Substitutions in a minibinder against an Inhella STAS/SEC14 domain-containing protein

The target is a STAS/SEC14 domain-containing protein from Inhella, possibly a single domain of it.

Target sequence: MRAEINPFQSARFPAHGEVQIDWVGRMLCIRARGPFNAEFMLRATQALASIRTGRPADGLYLEWVHWMDSMLMPPEAWDRLALSVQRFVDADLHGRLNLVIAAPDVEARWLMLPRLQALWGQSRPVEVFDDLESAQRRAEAVLAAWPPLPA

Starting binder sequence: SALLRAARRLYASPLRTGSLTQTQMLKYRTMVYYMRETPEDIEAARRAGGADMPEQLAALRERKRRLDAMMRRFMARIAQ

Co-folded model of the target and the binder:
Amino acid sequence: MRAEINPFQSARFPAHGEVQIDWVGRMLCIRARGPFNAEFMLRATQALASIRTGRPADGLYLEWVHWMDSMLMPPEAWDRLALSVQRFVDADLHGRLNLVIAAPDVEARWLMLPRLQALWGQSRPVEVFDDLESAQRRAEAVLAAWPPLPA
Amino acid sequence: SALLRAARRLYASPLRTGSLTQTQMLKYRTMVYYMRETPEDIEAARRAGGADMPEQLAALRERKRRLDAMMRRFMARIAQ
Repeated sequence: MRAEINPFQSARFPAHGEVQIDWVGRMLCIRARGPFNAEFMLRATQALASIRTGRPADGLYLEWVHWMDSMLMPPEAWDRLALSVQRFVDADLHGRLNLVIAAPDVEARWLMLPRLQALWGQSRPVEVFDDLESAQRRAEAVLAAWPPLPA
Repeated sequence: SALLRAARRLYASPLRTGSLTQTQMLKYRTMVYYMRETPEDIEAARRAGGADMPEQLAALRERKRRLDAMMRRFMARIAQ
């Protein structure tokens, strides 16, 4: 199941940000391009809630989160994300490992990444990568050790 | 700080504010928020005075330096 966010739908202000969310086997693949505002984050967290219904039946999956361009978000957008993460943790529907990719030159990586590590790290291991190749190698190693996706 | 005040004066002008894209305005407002938050966090760490205060202050001062640099790059880009 795939979800895309139209950044121009808003009740008061247009959404800013882009995200593409896909399942690839046991990987929930999230590709995000900032900056983000609260209007976008509302839509993104709704899309994340919808797509998680397609999670593996045994609940064993990892989240692949690739940040591009900018990670900037104001506190109202952050609060939306944090609430969404906590809701899935409380329901035991969250991913069991986060692989987080952001090139060193992604804007505000140094500001937002520690906050994301703290947020996700309360419930799952978080591993950070500067590039896609190293993250892909790690994902392949993890998935090889996990059971095949159930039918 | 002098950089934050200079940025505010530039973006308070009707001519400058009218030239920013919505994405640029979002970035500006977000950077301003964190630039204002950092001195408050420094004062809070100083008042708390825990054993980790020197490390907390060093990290917060580094955050301030990086926020200032990010705002300078932003201002330089929009001046092009």

All structures and binding changes described here are computational predictions, and none has been confirmed by measurement.

1. After Q22->N and Y33->M, how well does the binder bind compared with the starting design, our first reference? Prediction: probably less well. Both substitutions lie in the binder's third helix and keep their partners, N22 against target H16 and M33 against target P75. Binder Y34 also reaches P75, while binder M70 loses target W110. An aromatic ring may suit the proline better than flexible methionine does, but the two substitutions cannot be judged separately.

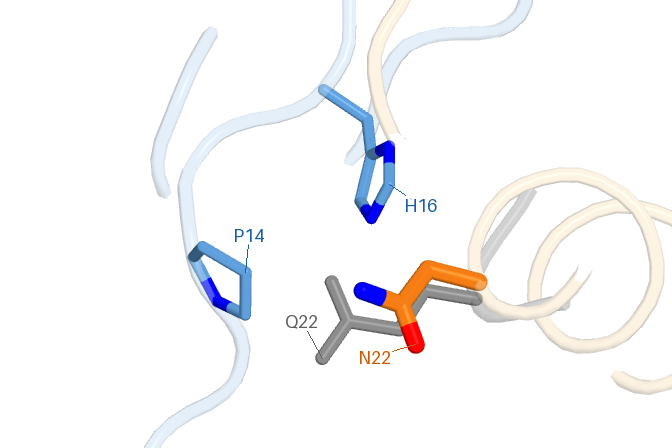
Q22->N beside target P14 and H16, with the old side chain gray, the new one orange and target residues blue. In every panel, a dashed line is a polar contact in that particular model; the description keeps to bonds found in a majority of the models.

2. Would L26->I with R66->D impair recognition of the target? Prediction: yes, severely, and no reliable bound arrangement emerges. In the reference, binder L26 nestles among target H16, P35, F36, N37 and P74, while R66, in the fourth helix, lies against target W110. Isoleucine branches closer to the backbone, and aspartate replaces a long positive side chain with a short negative one. Either could disturb the fit.

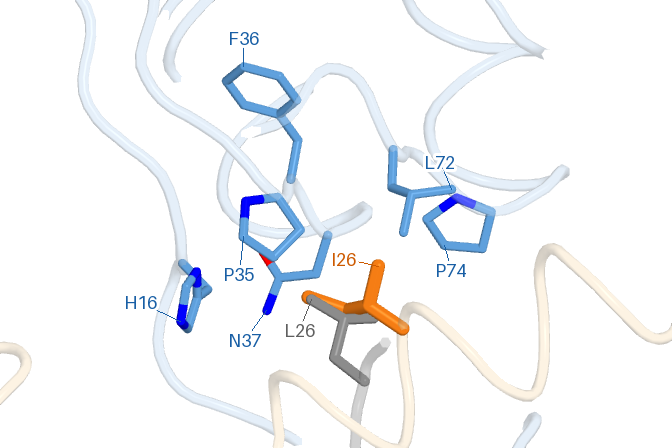
L26->I among target H16, P35, F36, N37, L72 and P74.

3. Are S19->R and M70->F expected to increase affinity? Prediction: yes, and this mutant becomes the reference. Position 19, in the second helix, has no lasting target contact before or after. At position 70, methionine touched target A108 and W110, whereas phenylalanine meets target E107. The binder shifts, and its T23 gains a hydrogen bond to target H16, although L26 loses target F36 and T30 loses target M73. The new seating may explain the gain, but neither substitution can be credited alone.

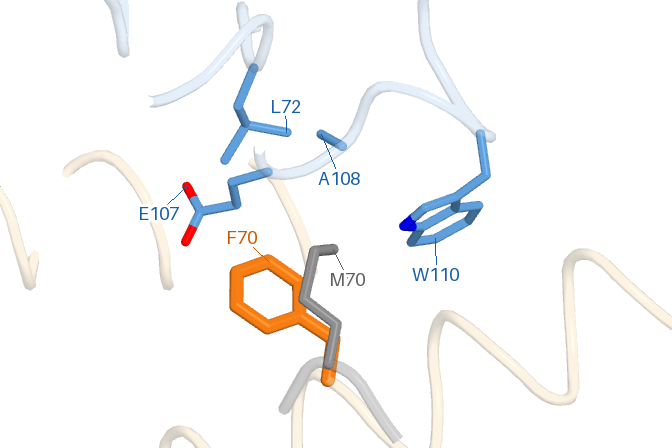
M70->F near target L72, E107, A108 and W110.

4. What do L26->M and R63->H do to affinity? Prediction: they lower it sharply, leaving the binder's placement uncertain. Methionine keeps position 26 hydrophobic but changes the shape presented to target P35 and P74. Binder R63, in the fourth helix, sits unfavourably near the positive target R115, yet it also rests on target L111. Histidine might ease the repulsion while falling short of that leucine.

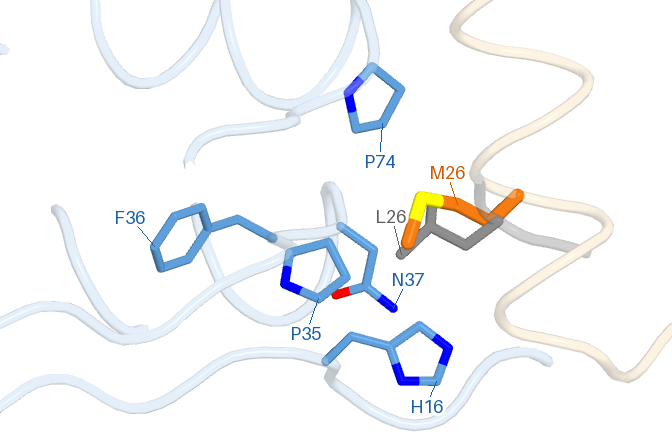
L26->M among target H16, P35, F36, N37 and P74.

5. What verdict would you give K27->I with Y33->N? Prediction: unfavourable; binding goes down. Isoleucine keeps the lysine's contacts with target P35 and L72 but cannot form its salt bridge to target E107. N33 still touches target P75, with a smaller, more polar surface. Binder Y34 gains P75 and loses target R115. The missing charge pair and the missing ring are both plausible costs.

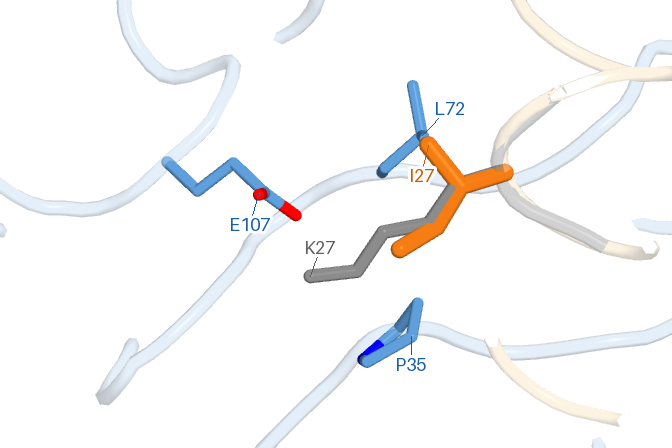
K27->I beside target P35, L72 and E107.

6. Is E37->P with R63->E a gain, a loss or neutral for binding? Prediction: a large loss, with no dependable model of the complex. Glutamate at position 63 could in principle attract target R115. However, binder E37 already forms a salt bridge with that arginine, and proline both removes the charge and tends to disrupt a helix. Any benefit at position 63 could therefore be masked.

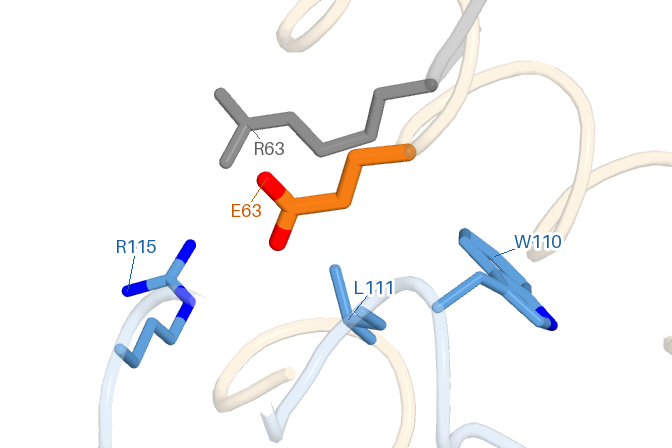
R63->E overlaid on the reference pose, near target W110, L111 and R115.

7. After L26->Q and Y34->K, how well does the binder bind? Prediction: probably far less well, and it finds no convincing position on the target. Binder Y34 hydrogen-bonds to the backbone of target M73 and lies against target L111, M112 and R115. Lysine gives up the ring and hydroxyl and would bring a positive charge near R115. Glutamine, meanwhile, puts a polar amide where leucine met the target's prolines.

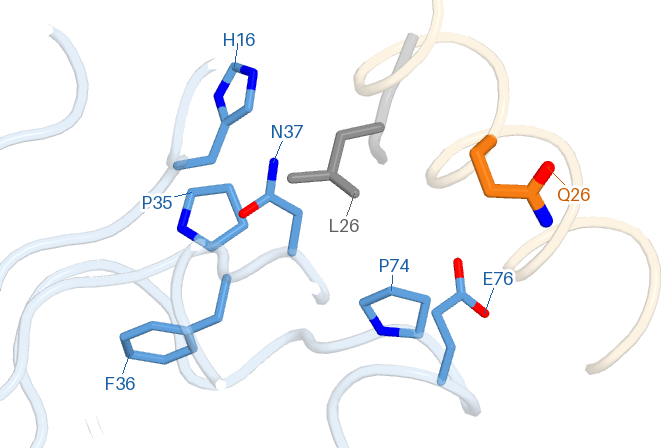
L26->Q overlaid on the reference pose, with target H16, P35, F36, N37, P74 and E76.

8. Would R66->E with L67->F impair recognition? Prediction: yes, greatly, and the bound geometry becomes unclear. Both original side chains lie against target W110. Arginine can interact favourably with the electron-rich face of a tryptophan ring, which glutamate cannot, and phenylalanine may be too bulky for the leucine's place. This mutant does not tell those explanations apart.

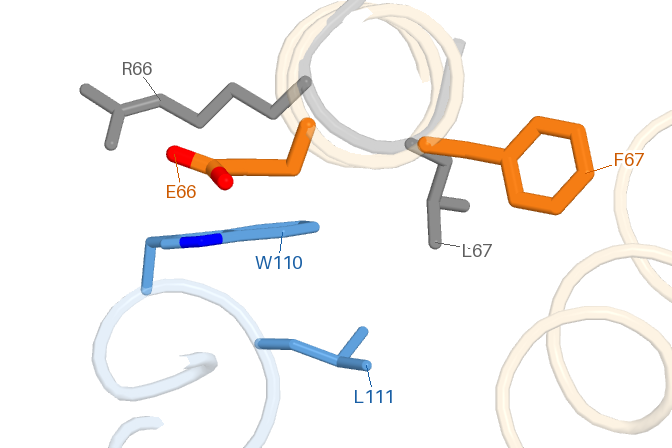
R66->E and L67->F overlaid on the reference pose, beside target W110 and L111.

9. Are K27->T and T30->S expected to increase affinity? Prediction: no; little change is expected, and the reference stays. T27 keeps target L72 but loses P35 and the salt bridge to E107. S30 touches target L72 and P74, as threonine did. Binder Q22 gains a hydrogen bond to the backbone of target P14, and both Q22 and T23 settle against target H16. These additions may offset the losses, so the salt bridge appears dispensable in this setting.

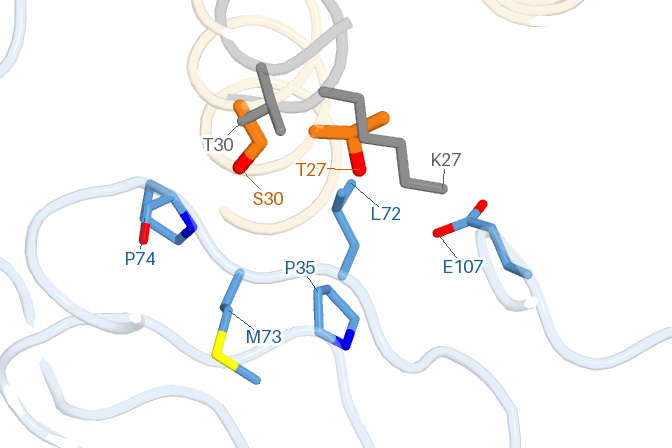
K27->T and T30->S with target P35, L72, M73, P74 and E107.

10. What do M25->K and T30->S do to affinity? Prediction: they raise it, and this mutant is the new reference. Neither methionine nor lysine at position 25 holds a steady target contact, and S30 keeps target L72 and P74. Elsewhere, binder R29 forms a salt bridge with target E76 and binder L67 reaches target L111, while K27 loses target P35. The benefit may be indirect, arising through those new contacts.

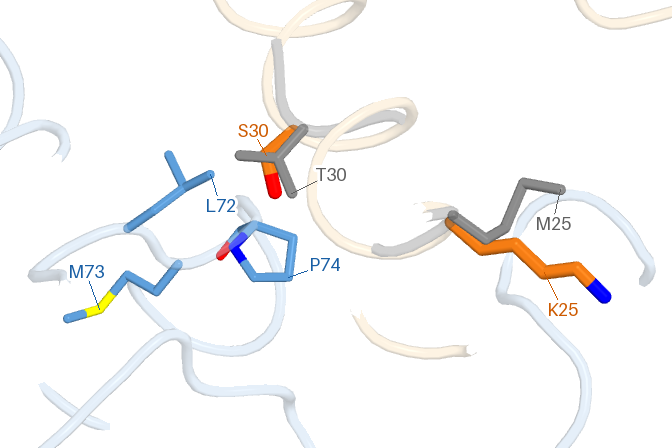
T30->S and M25->K, shown with target L72, M73 and P74.

11. What verdict would you give Y34->D with R66->Y? Prediction: strongly unfavourable, with no trustworthy bound structure. Aspartate might complement target R115, but it is probably too short to replace the tyrosine's hydrogen bond to target M73, and it offers target L111 and M112 little nonpolar surface. The simultaneous change against target W110, from flexible arginine to a stiff ring, may also contribute.

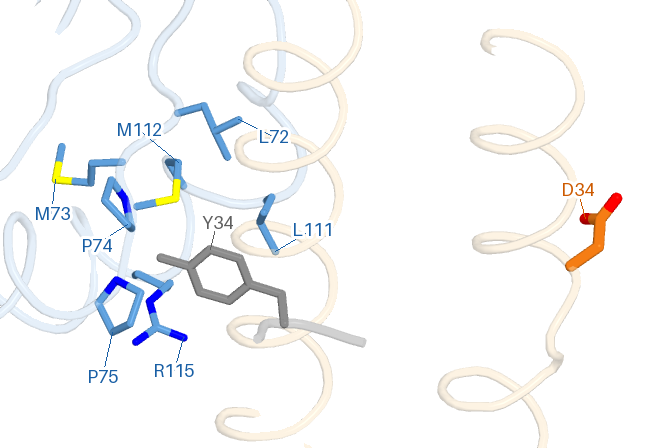
Y34->D overlaid on the reference pose, with target L72, M73, P74, P75, L111, M112 and R115.

12. Is Y33->F with L67->P a gain, a loss or neutral? Prediction: a large loss, and the binder's position is unresolved. Phenylalanine preserves the ring that faces target P75, so it is chemically the milder change. Proline removes the leucine that touches target W110 and L111, and it cannot donate the backbone hydrogen bond that the fourth helix needs. It is the likelier cause.

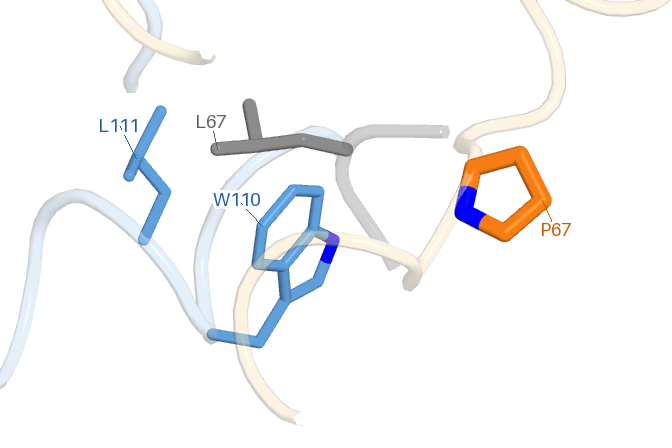
L67->P overlaid on the reference pose, beside target W110 and L111.

13. After S30->D and E37->F, how well does the binder bind? Prediction: probably much less well, with no credible docking arrangement. Aspartate would press a charge against the nonpolar target L72 and P74, where shedding its surrounding water is costly. Phenylalanine at position 37 abolishes the salt bridge to target R115. Either could account for the drop.

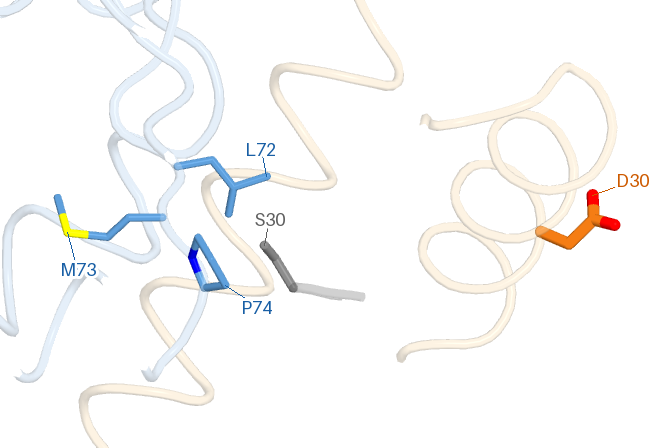
S30->D overlaid on the reference pose, near target L72, M73 and P74.

14. Would R29->E with R66->A impair recognition? Prediction: yes, recognition weakens. Binder R29 paired with target E76, whereas E29 carries the same charge as that residue and keeps no stable target contact. A66 still touches target W110, though with a much smaller side chain, and binder Q22 gains target H16. The broken salt bridge is the clearest change, but the trimmed arginine may matter too.

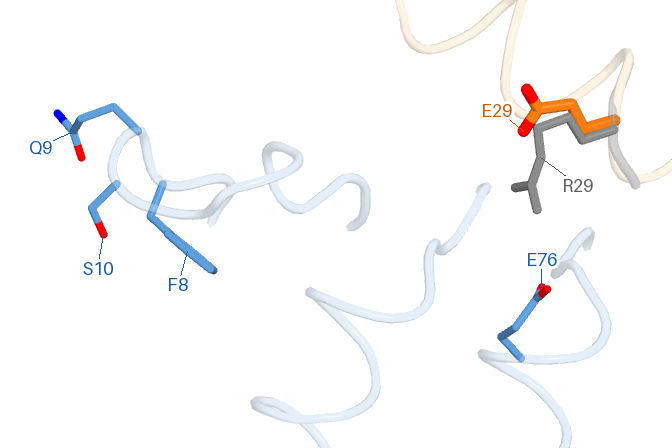
R29->E near target F8, Q9, S10 and E76.

15. Are L26->I and K27->W expected to increase affinity? Prediction: no; a decrease is expected. I26 keeps target H16, P35 and N37 and adds L72, but lets go of F36 and P74. W27 touches target L72 and E107 without the salt bridge. Binder Q22 gains target H16 and a hydrogen bond to the P14 backbone, while target P74 trades binder S30 for R29. Isoleucine can thus be accommodated, though the rearranged packing seems a poorer fit.

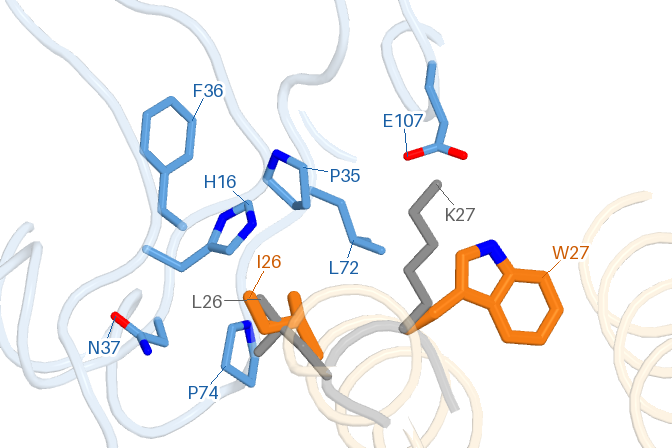
L26->I and K27->W with target H16, P35, F36, N37, L72, P74 and E107.

16. What do T23->L and S30->F do to affinity? Prediction: they lower it steeply, and no bound arrangement can be relied on. Leucine has no hydroxyl to maintain the hydrogen bond from binder T23 to target H16. Phenylalanine is hydrophobic like target L72 and P74, but a large ring in a space occupied by serine may force the two proteins apart.

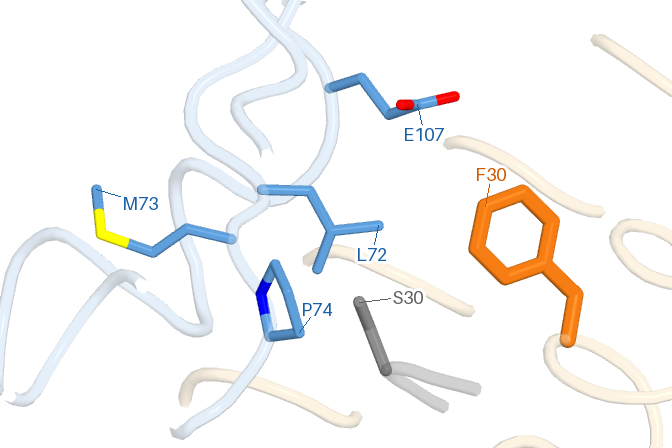
S30->F overlaid on the reference pose, near target L72, M73, P74 and E107.

17. What verdict would you give L26->V with S30->T? Prediction: strongly unfavourable; binding falls a long way. The shorter valine only grazes target H16, P35, F36 and P74 and no longer reaches N37. T30 keeps target L72 and P74 and adds M73. Because threonine occupied this position in earlier references, the loosened packing at position 26 is the more likely explanation.

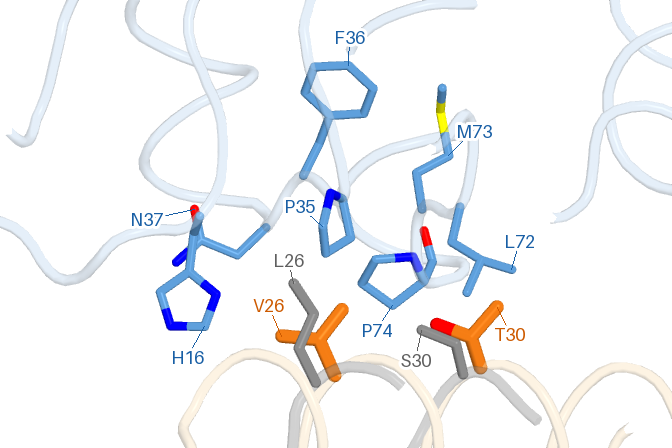
L26->V and S30->T with target H16, P35, F36, N37, L72, M73 and P74.

18. Is Q24->D with M31->I a gain, a loss or neutral? Prediction: a gain, and the mutant is carried forward as the reference. Position 24, in the third helix, makes no persistent target contact with either side chain. M31 touched target L72, and I31 gives up that contact. The contacts do not explain the improvement.

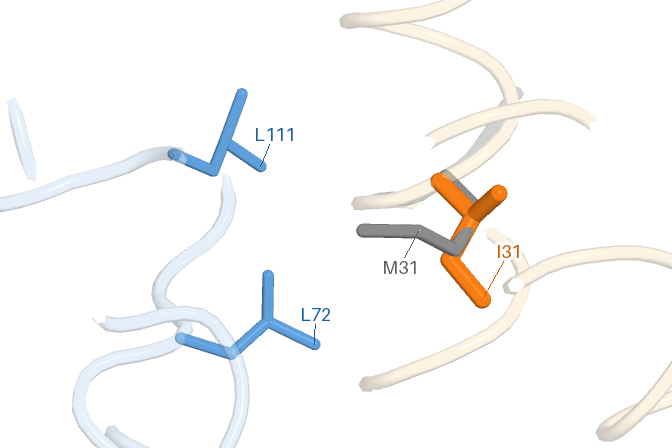
M31->I near target L72 and L111.

19. After S30->D and Y33->L, how well does the binder bind? Prediction: probably far less well. D30 still meets target L72 and P74, and L33 meets target P75, but the binder shifts. Its Y11 and K25 now touch target F8, and K25 also touches target F13. Meanwhile, binder L26 loses target F36 and P74, and the salt bridge from R29 to target E76 breaks. Both mutants carrying D30 fare very poorly, consistent with a charge being unwelcome there.

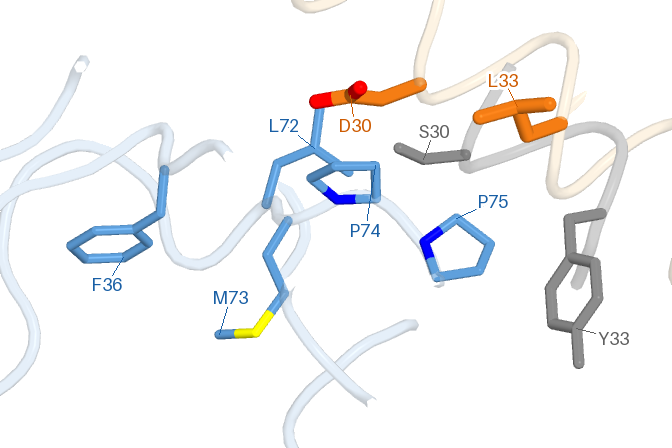
S30->D and Y33->L with target F36, L72, M73, P74 and P75.

The best design overall is mutant 18, which carries S19->R, Q24->D, M25->K, T30->S, M31->I and M70->F. It is predicted to bind far better than the starting design, and its interface is modelled with confidence.

Final binder sequence: SALLRAARRLYASPLRTGRLTQTDKLKYRSIVYYMRETPEDIEAARRAGGADMPEQLAALRERKRRLDAFMRRFMARIAQ

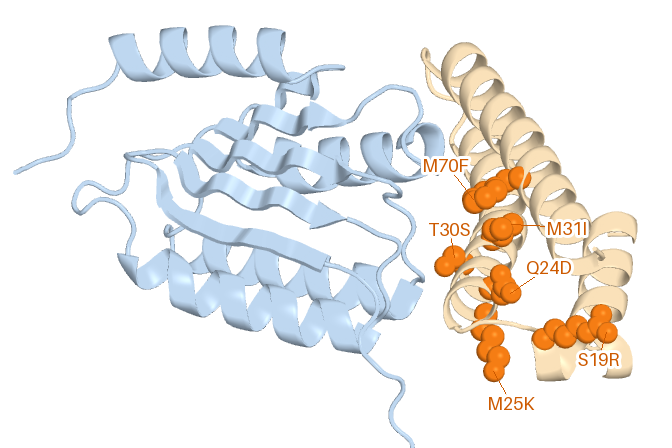
The whole final complex, with the target pale blue, the binder pale orange and side chains that differ from the start as orange spheres.

What does this target want from a binder? Substitutions came in pairs, so individual preferences are inferences. Along the binder's third helix, the predictions favor leucine at 26, filling the site around target H16, P35, F36, N37 and P74, and a small uncharged residue at 30, against target L72 and P74. They also favor tyrosine at 33 for target P75, and at 34 for the target's M73 backbone, L111, M112 and R115. Polar partners complete this face: binder T23 for target H16, R29 for target E76, E37 for target R115 and, less critically, K27 for target E107.

On the fourth helix, the favored design gathers R66, L67 and F70 around target W110, with F70 also reaching target L72 and E107. Binder R63 and L67 cover target L111, despite the like charges of R63 and target R115.

The predictions argue against reshaping L26, adding negative charge or bulk at 30, replacing either tyrosine, putting acids at 29 or 66, and placing proline in the contacting helices. They favor keeping the central contacts while varying the positions around them, since every predicted improvement includes a substitution at a position with no steady target contact.